Designing a minibinder for a Pasteurellaceae IPExxxVDY family protein

How can a small protein cover a surface where aromatic rings lie among acidic side chains? Rings favor burial, while charges are costly to take out of water without a partner. This is the problem posed by the target, an IPExxxVDY family protein from Pasteurellaceae.

Target sequence: MKKFVGDINIFLNALGEKQGSNLILKAISIVATDFEVEYFECDNIQHTYFHFFKRGVDFVFSKNNDSEFLESIFFYVNKYNNEYYEYPFLEQLFLELDNKFTQNDLIVKFGKPEAYSDNWIRYSINNKYVHFEFNELKELSQITLFIK

Starting binder: MKEKEIVMTSEELLELFEMLINSDREDLRNAFDKAIDNFLKRGSFDPRAFREALEEYYEKSGQDSEKSEEEIEEFISIFRHVFIHIKLRRMRQ

Predicted complex (target, then binder):
Amino acid sequence: MKKFVGDINIFLNALGEKQGSNLILKAISIVATDFEVEYFECDNIQHTYFHFFKRGVDFVFSKNNDSEFLESIFFYVNKYNNEYYEYPFLEQLFLELDNKFTQNDLIVKFGKPEAYSDNWIRYSINNKYVHFEFNELKELSQITLFIK
Amino acid sequence: MKEKEIVMTSEELLELFEMLINSDREDLRNAFDKAIDNFLKRGSFDPRAFREALEEYYEKSGQDSEKSEEEIEEFISIFRHVFIHIKLRRMRQ
Repeated sequence: MKKFVGDINIFLNALGEKQGSNLILKAISIVATDFEVEYFECDNIQHTYFHFFKRGVDFVFSKNNDSEFLESIFFYVNKYNNEYYEYPFLEQLFLELDNKFTQNDLIVKFGKPEAYSDNWIRYSINNKYVHFEFNELKELSQITLFIK
Repeated sequence: MKEKEIVMTSEELLELFEMLINSDREDLRNAFDKAIDNFLKRGSFDPRAFREALEEYYEKSGQDSEKSEEEIEEFISIFRHVFIHIKLRRMRQ
């Protein structure tokens, strides 16, 4: 697998960091200056969400005891997601793809994925995943970064 | 900065789903089924039809409009959370 180039590395470095860290603040500054915060607890399992509805991004934090750590980042690029606008900086996210995001484009550029299916491919980097999802027209619909 | 907080149990979440599935309101059941179907096909929660059905449900209830809007927003937030969690679980498999 070849190394990723672009904003993707800033977001990957933010994964696993404590809420409020400089790495997370740097990632937020790429996306937008405003976002909505949602706290959700089910059966004493707590998550905090930063919803960037107008930029097509979610940050999802998991809480252990008194600390929150960034577990995943969602980038929505599907025009049919009516709750979120599309992420507008996709070209900067993966610089060497030159806006070419088919499954074949990704495999040609980055090599064999760690896992794949008809509508998604996943790459592994250390303890993190980069997951690319495609719609029924084989167009990129979502990118998700998450801790294994 | 807007902030929301929702605290519930798995049992309360299940009761909510059962209420929607078993509602006497065909339009509410259909909106919920459409949201599930859209999630299964496109991997995203689209609240628009569901919100419209909830708005009509609460309008017929006679409940105060401000309280009804708060409850609708809570439903939307709960389902957004559920769908995000399900998606994360599936992506890890």

Every structure and binding effect described here is a computational prediction, not a measurement. Each variant makes swaps in the parent, the best binder so far, and is compared with it.

Which is predicted to bind more tightly, p.Asp33Leu/p.Ile78Val or the starting binder?

Result: The variant, which becomes the parent. Binder position 33 has no steady target contact before or after, and Val78 rests on target Phe40 as isoleucine did. These contacts do not explain the gain.

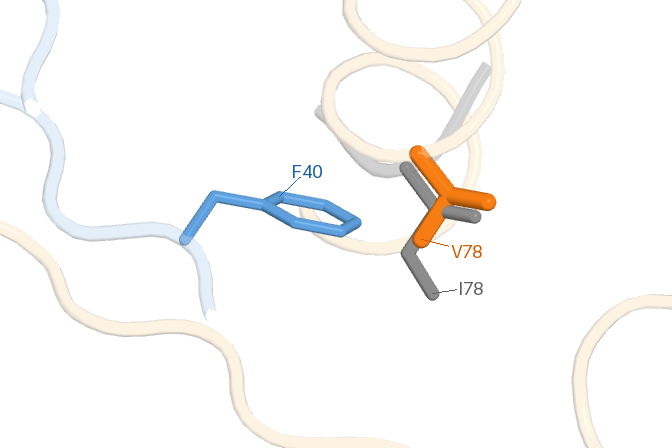
The p.Ile78Val swap beside target Phe40, with the old side chain gray, the new one orange and target residues blue. In every panel, a dashed line is a polar contact in that particular model; some don't hold up in repeat predictions, and the text doesn't count them.

Where does p.Arg42Ile/p.Arg80Ile land relative to the parent?

Result: Far below it in predicted binding. Binder Arg42 forms a salt bridge with target Glu136, and binder Arg80 with target Glu38 and Glu83. The isoleucines still touch Glu136 and Glu83 but cannot balance their charge, a likely cause of the loss.

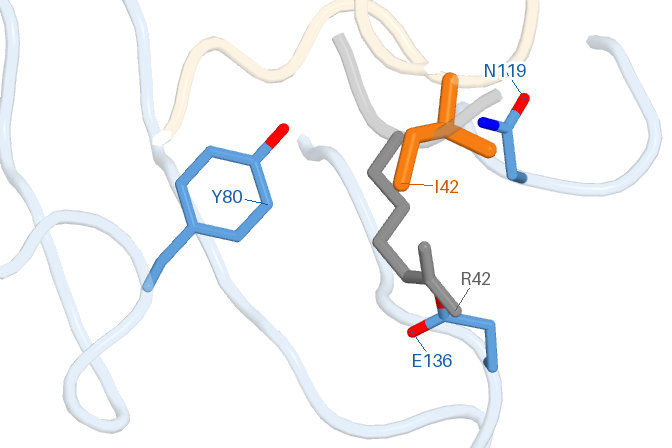
The p.Arg42Ile swap near target Tyr80, Asn119 and Glu136, with the old binder laid onto the new pose.

Would p.Ser44Met/p.Lys87Arg/p.Arg92Trp be a stronger or weaker candidate?

Result: Much weaker, by prediction. Binder Trp92 still lies against target Phe146 and Lys148 but loses arginine's salt bridge to Glu71 and hydrogen bond to the Ile147 backbone. Binder Met44 gives up a hydrogen bond to target Asn78. The bond that binder Arg87 adds to target Tyr76 apparently cannot compensate.

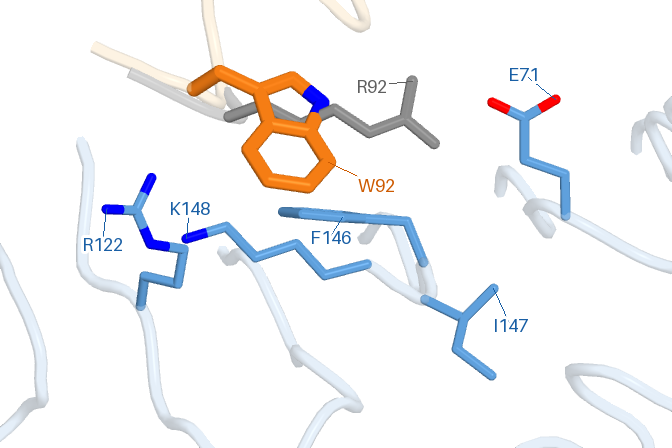
The p.Arg92Trp swap near target Glu71, Phe146, Ile147 and Lys148.

How would binding shift with p.His81Met/p.His85Leu/p.Met91Leu?

Result: It is predicted to strengthen, and all three swaps join the parent. Binder Met81 and Leu85 replace histidines that hydrogen-bonded to target Tyr49, and both nestle against that ring and Phe40. Binder Leu91 keeps methionine's contacts with target His131, Thr144 and Phe146. Nonpolar side chains plausibly suit this aromatic patch better, though no single swap can be credited.

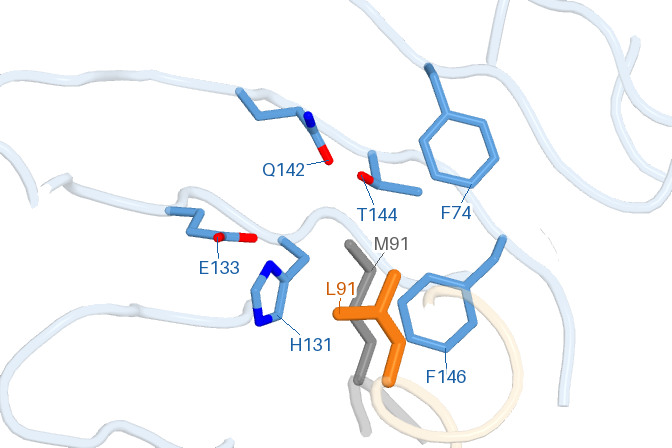
The p.Met91Leu swap near target His131, Thr144 and Phe146.

Does p.Glu5Ala/p.Met8Phe/p.Leu88Asn weaken or strengthen binding?

Result: It greatly weakens predicted binding. Binder Asn88 hydrogen-bonds to target Glu71 and Ser72 but loses leucine's contact with Phe146, and binder Arg92 loses its salt bridge to Glu71. Binder Phe8 keeps its backbone pairing but leaves target Phe40, while binder Ala5 still touches target Tyr39. Poorer covering of the rings may be responsible.

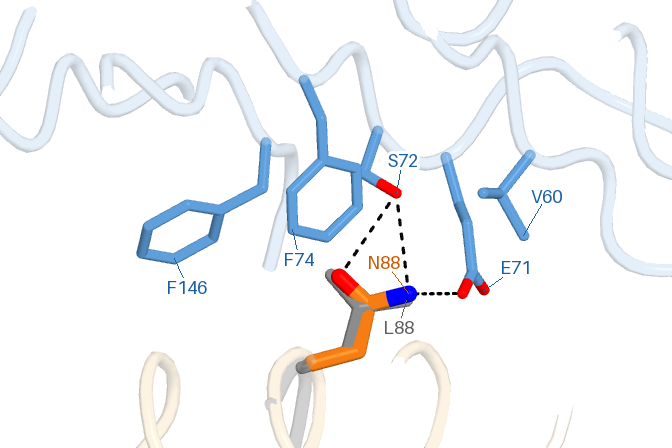
The p.Leu88Asn swap near target Glu71, Ser72, Phe74 and Phe146.

Suppose p.Glu5Ser/p.Ser10Ala were present. Would the binder be poorer?

Result: No, it is predicted to be about as good, and the parent stays. Binder Ser5 still touches target Tyr39. Binder Ala10 loses the side-chain hydrogen bond to target Asp43 but keeps the backbone one, so the hydroxyl appears dispensable.

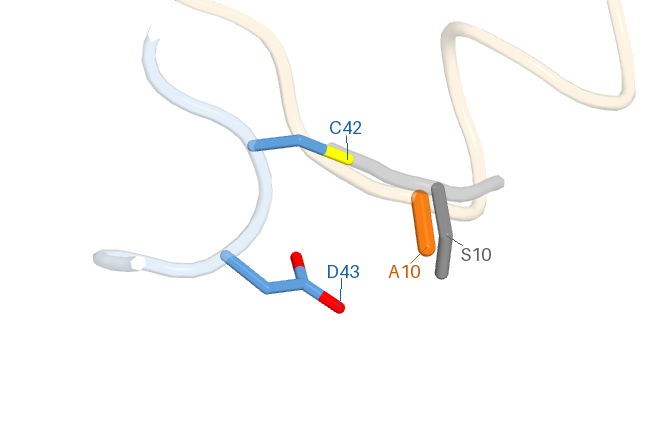
The p.Ser10Ala swap beside target Cys42 and Asp43.

Compare p.Ile6Tyr/p.Gly43Thr with the parent: which is expected to bind more tightly?

Result: The parent. Binder Tyr6 preserves the backbone pairing with target Tyr39 and Glu41, and binder Thr43 adds a hydrogen bond to target Glu133. However, binder Asn38 and Asp46 lose their bonds to the target backbone at Tyr80 and Asn82, perhaps because replacing a flexible glycine reshapes the binder's loop.

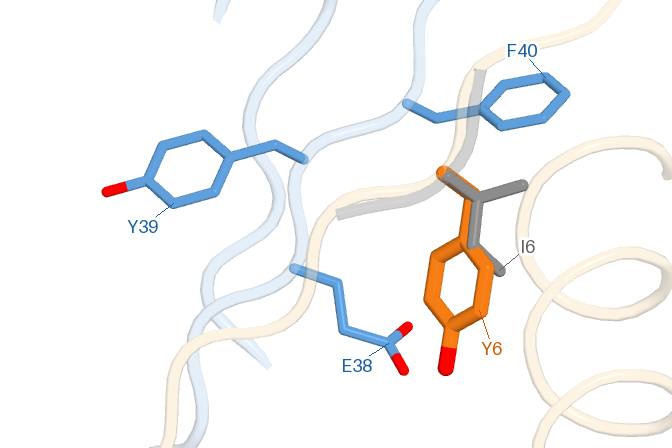
The p.Ile6Tyr swap beside target Glu38, Tyr39 and Phe40.

Where does p.Ile6Val/p.Arg51Trp/p.Leu91Glu stand against the parent?

Result: Far below it in the prediction. The variant cannot be placed reliably on the target, so its contacts are unknown. Binder Glu91 would bring a charge to where leucine covers target His131, Thr144 and Phe146, a possible penalty that cannot be separated from the other swaps.

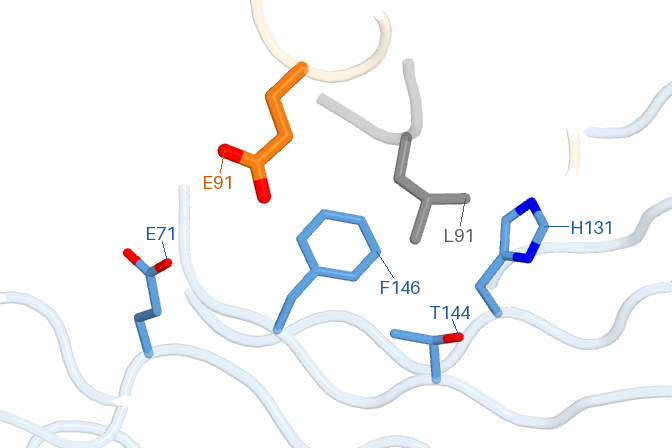
The p.Leu91Glu swap near target Glu71, His131, Thr144 and Phe146, with the variant laid onto the parent's pose.

Would p.Val7Lys/p.Met81Lys/p.Leu85Phe make a stronger or weaker candidate?

Result: Much weaker, as modelled. Binder Lys81 gains a salt bridge to target Glu38, binder Phe85 trades target Tyr49 for Cys42 and Ile45, and binder Lys7 still touches target Glu41. Holding a charge against the target's Phe40 and Tyr49 may cost more than the bridge repays.

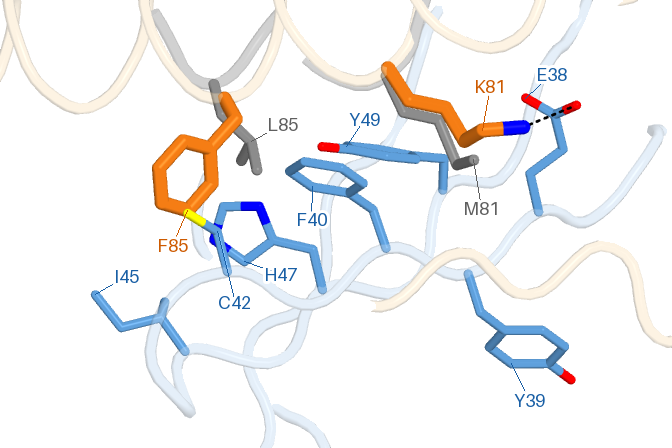
The p.Met81Lys/p.Leu85Phe swaps near target Glu38, Phe40, His47 and Tyr49.

How would binding shift if the binder took on p.Glu3Ser/p.Arg80Gln?

Result: It is predicted to weaken sharply. Binder Arg80 bridges target Glu38 and Glu83 while lying against His51 and Phe53, whereas glutamine only grazes Phe53, Glu83 and Tyr84. Binder Ser3 settles against target Val37 and binder Arg51 picks up target Glu83, but neither seems to make up for the arginine.

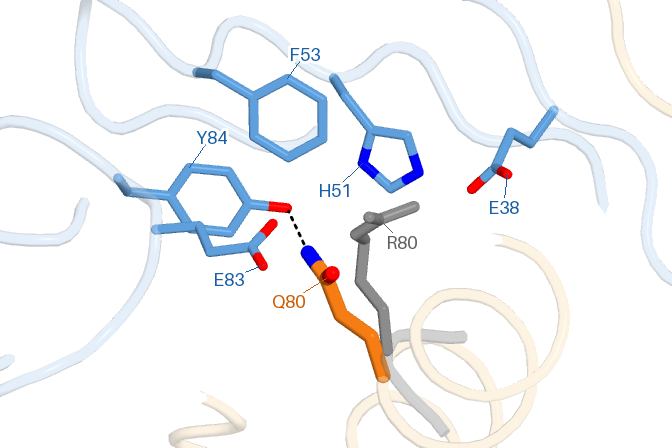
The p.Arg80Gln swap near target Glu38, His51, Phe53 and Glu83.

Does p.Ser44Thr/p.Phe45Thr/p.Arg80Trp weaken or strengthen binding?

Result: It weakens computed binding greatly. Binder Trp80 hydrogen-bonds to target Asp58 and Tyr84 but forfeits both salt bridges. Binder Thr44 gains a bond to target Tyr80, while binder Thr45 loses a backbone bond to target Asn81. Neutral hydrogen bonds seem a poor substitute for the charge pairs.

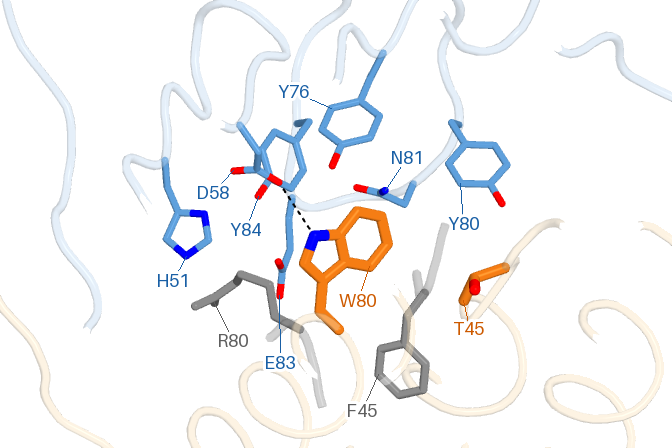
The p.Phe45Thr/p.Arg80Trp swaps near target Asp58, Tyr80, Asn81 and Tyr84.

Suppose the binder carried p.Ser77Ala/p.Leu85Ile/p.Leu88Met. Would it be poorer?

Result: Yes, it is predicted to be poorer. Binder Ala77 loses serine's hydrogen bond to target Glu38. Binder Ile85 keeps leucine's partners, and binder Met88 exchanges target Phe146 for Val60. Either the missing bond or the altered fit could matter.

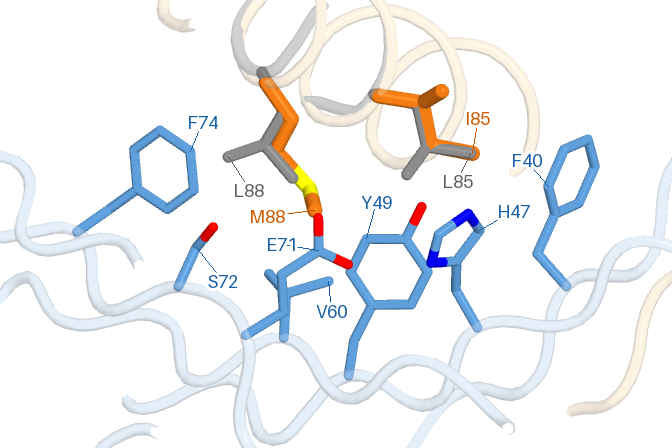
The p.Leu85Ile/p.Leu88Met swaps near target Phe40, Tyr49, Val60 and Phe74.

Which is modelled to bind more tightly, p.Val7Lys/p.Phe75Thr/p.Met81Lys or the parent?

Result: The parent. Binder Lys81 again pairs with target Glu38 beside the aromatic rings, where a charge may be unwelcome, and binder Lys7 stays on target Glu41. Binder position 75 makes no lasting target contact either way, so any effect there is presumably indirect.

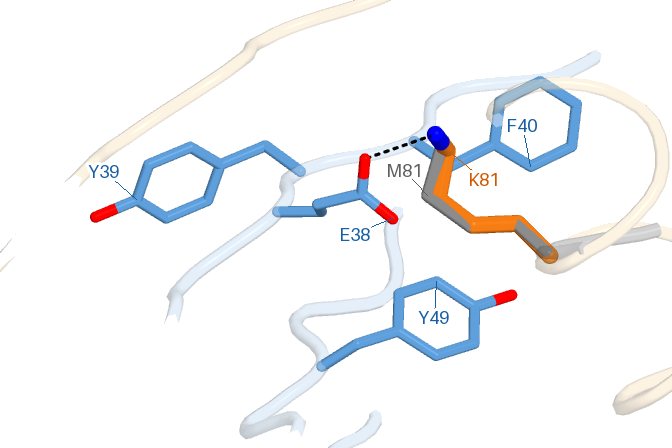
The p.Met81Lys swap beside target Glu38, Tyr39, Phe40 and Tyr49.

Where does p.Thr9Ile/p.Met81Arg/p.Leu88Glu land relative to the parent?

Result: Far below it in predicted binding, with no trustworthy model of the complex. In the parent, Thr9 only brushes the target, but Met81 covers target Phe40 and Tyr49, and Leu88 covers target Phe74 and Phe146. Charging both positions probably disrupts that packing.

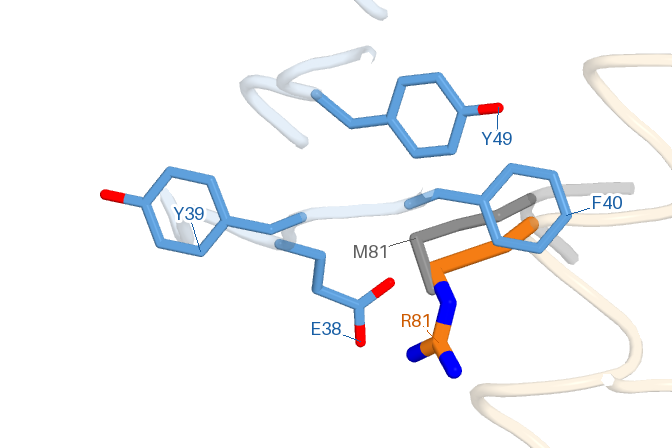
The p.Met81Arg swap with target Glu38, Tyr39, Phe40 and Tyr49.

Is p.Glu5Asp/p.Pro47Glu/p.Leu91Met a stronger or weaker candidate?

Result: Much weaker, according to the prediction. Binder Asp5 and Met91 keep the parent's contacts. Binder Glu47 gains a backbone bond to target Asn81 but puts a negative charge beside Glu83, where proline rested. Repulsion and the loss of proline's rigidity are plausible causes.

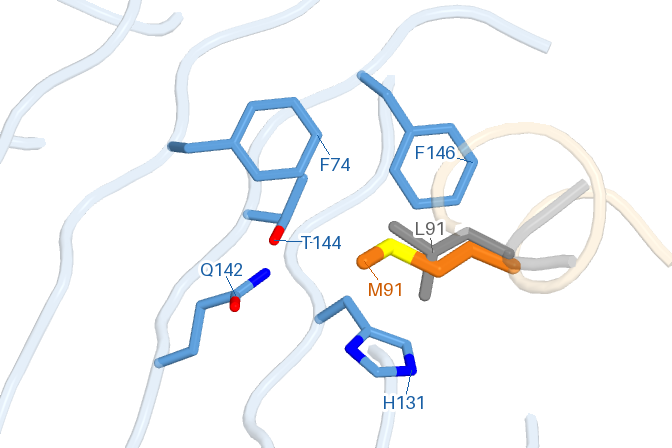
The p.Leu91Met swap near target His131, Thr144 and Phe146.

How would binding respond to p.Met8Asn/p.Arg80Tyr?

Result: It is expected to weaken greatly. No dependable arrangement on the target emerges, so the explanation rests on the parent. The swaps remove a methionine that covers target Phe40 and the charge that pairs with target Glu38 and Glu83, and both losses may contribute.

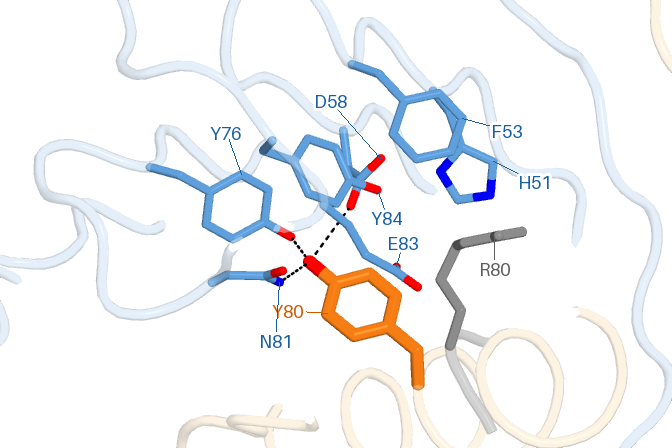
The p.Arg80Tyr swap with target His51, Phe53, Glu83 and Tyr84.

Does p.Met81Tyr/p.Leu88Tyr weaken or strengthen binding?

Result: It weakens predicted binding by a wide margin. Binder Tyr81 stays on target Phe40 and Tyr49 and hydrogen-bonds to His47. Binder Tyr88 bonds to target Glu71 but abandons Phe74 and Phe146. The rigid rings may fit these spaces less well than methionine and leucine.

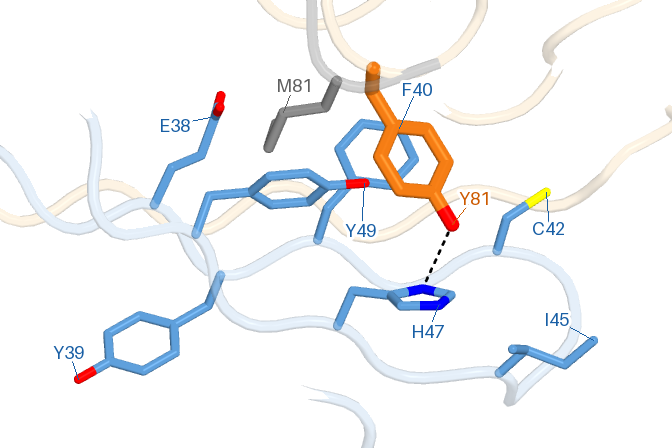
The p.Met81Tyr swap near target Phe40, His47 and Tyr49.

Which design is best overall? It is the one carrying p.Asp33Leu/p.Ile78Val/p.His81Met/p.His85Leu/p.Met91Leu. It is predicted to bind far better than the starting binder, and its interface is modelled with confidence.

Final binder: MKEKEIVMTSEELLELFEMLINSDREDLRNAFLKAIDNFLKRGSFDPRAFREALEEYYEKSGQDSEKSEEEIEEFISVFRMVFILIKLRRLRQ

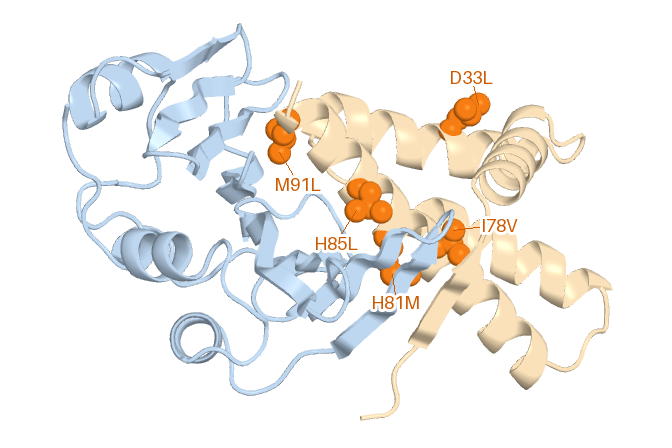
The whole final complex, with the target pale blue, the binder pale orange and side chains that differ from the start as orange spheres.

What does this target want from a binder? The predictions favor a strand, binder residues 4 to 8, whose backbone pairs with target Tyr39, Glu41 and Asp43, with binder Ile6 and Met8 covering target Phe40. They also favor a helix with a nonpolar, nonaromatic face: binder Met81, Ile84, Leu85, Leu88 and Leu91 spread over target Phe40, Tyr49, Phe74 and Phe146. Around that face, positive side chains meet the target's acids, most consistently binder Arg80 with Glu38 and Glu83, along with binder Arg42, Lys87 and Arg92 opposite target Glu136, Glu133 and Glu71.

Because the swaps come in groups, lessons about single positions remain inferences. With that caution, the predictions favor keeping those arginines and avoiding charges at binder positions 81, 88 and 91, tyrosine at 81 and 88, asparagine at 88, and an acid at 47. A new hydrogen bond or salt bridge does not appear to justify disturbing the nonpolar face.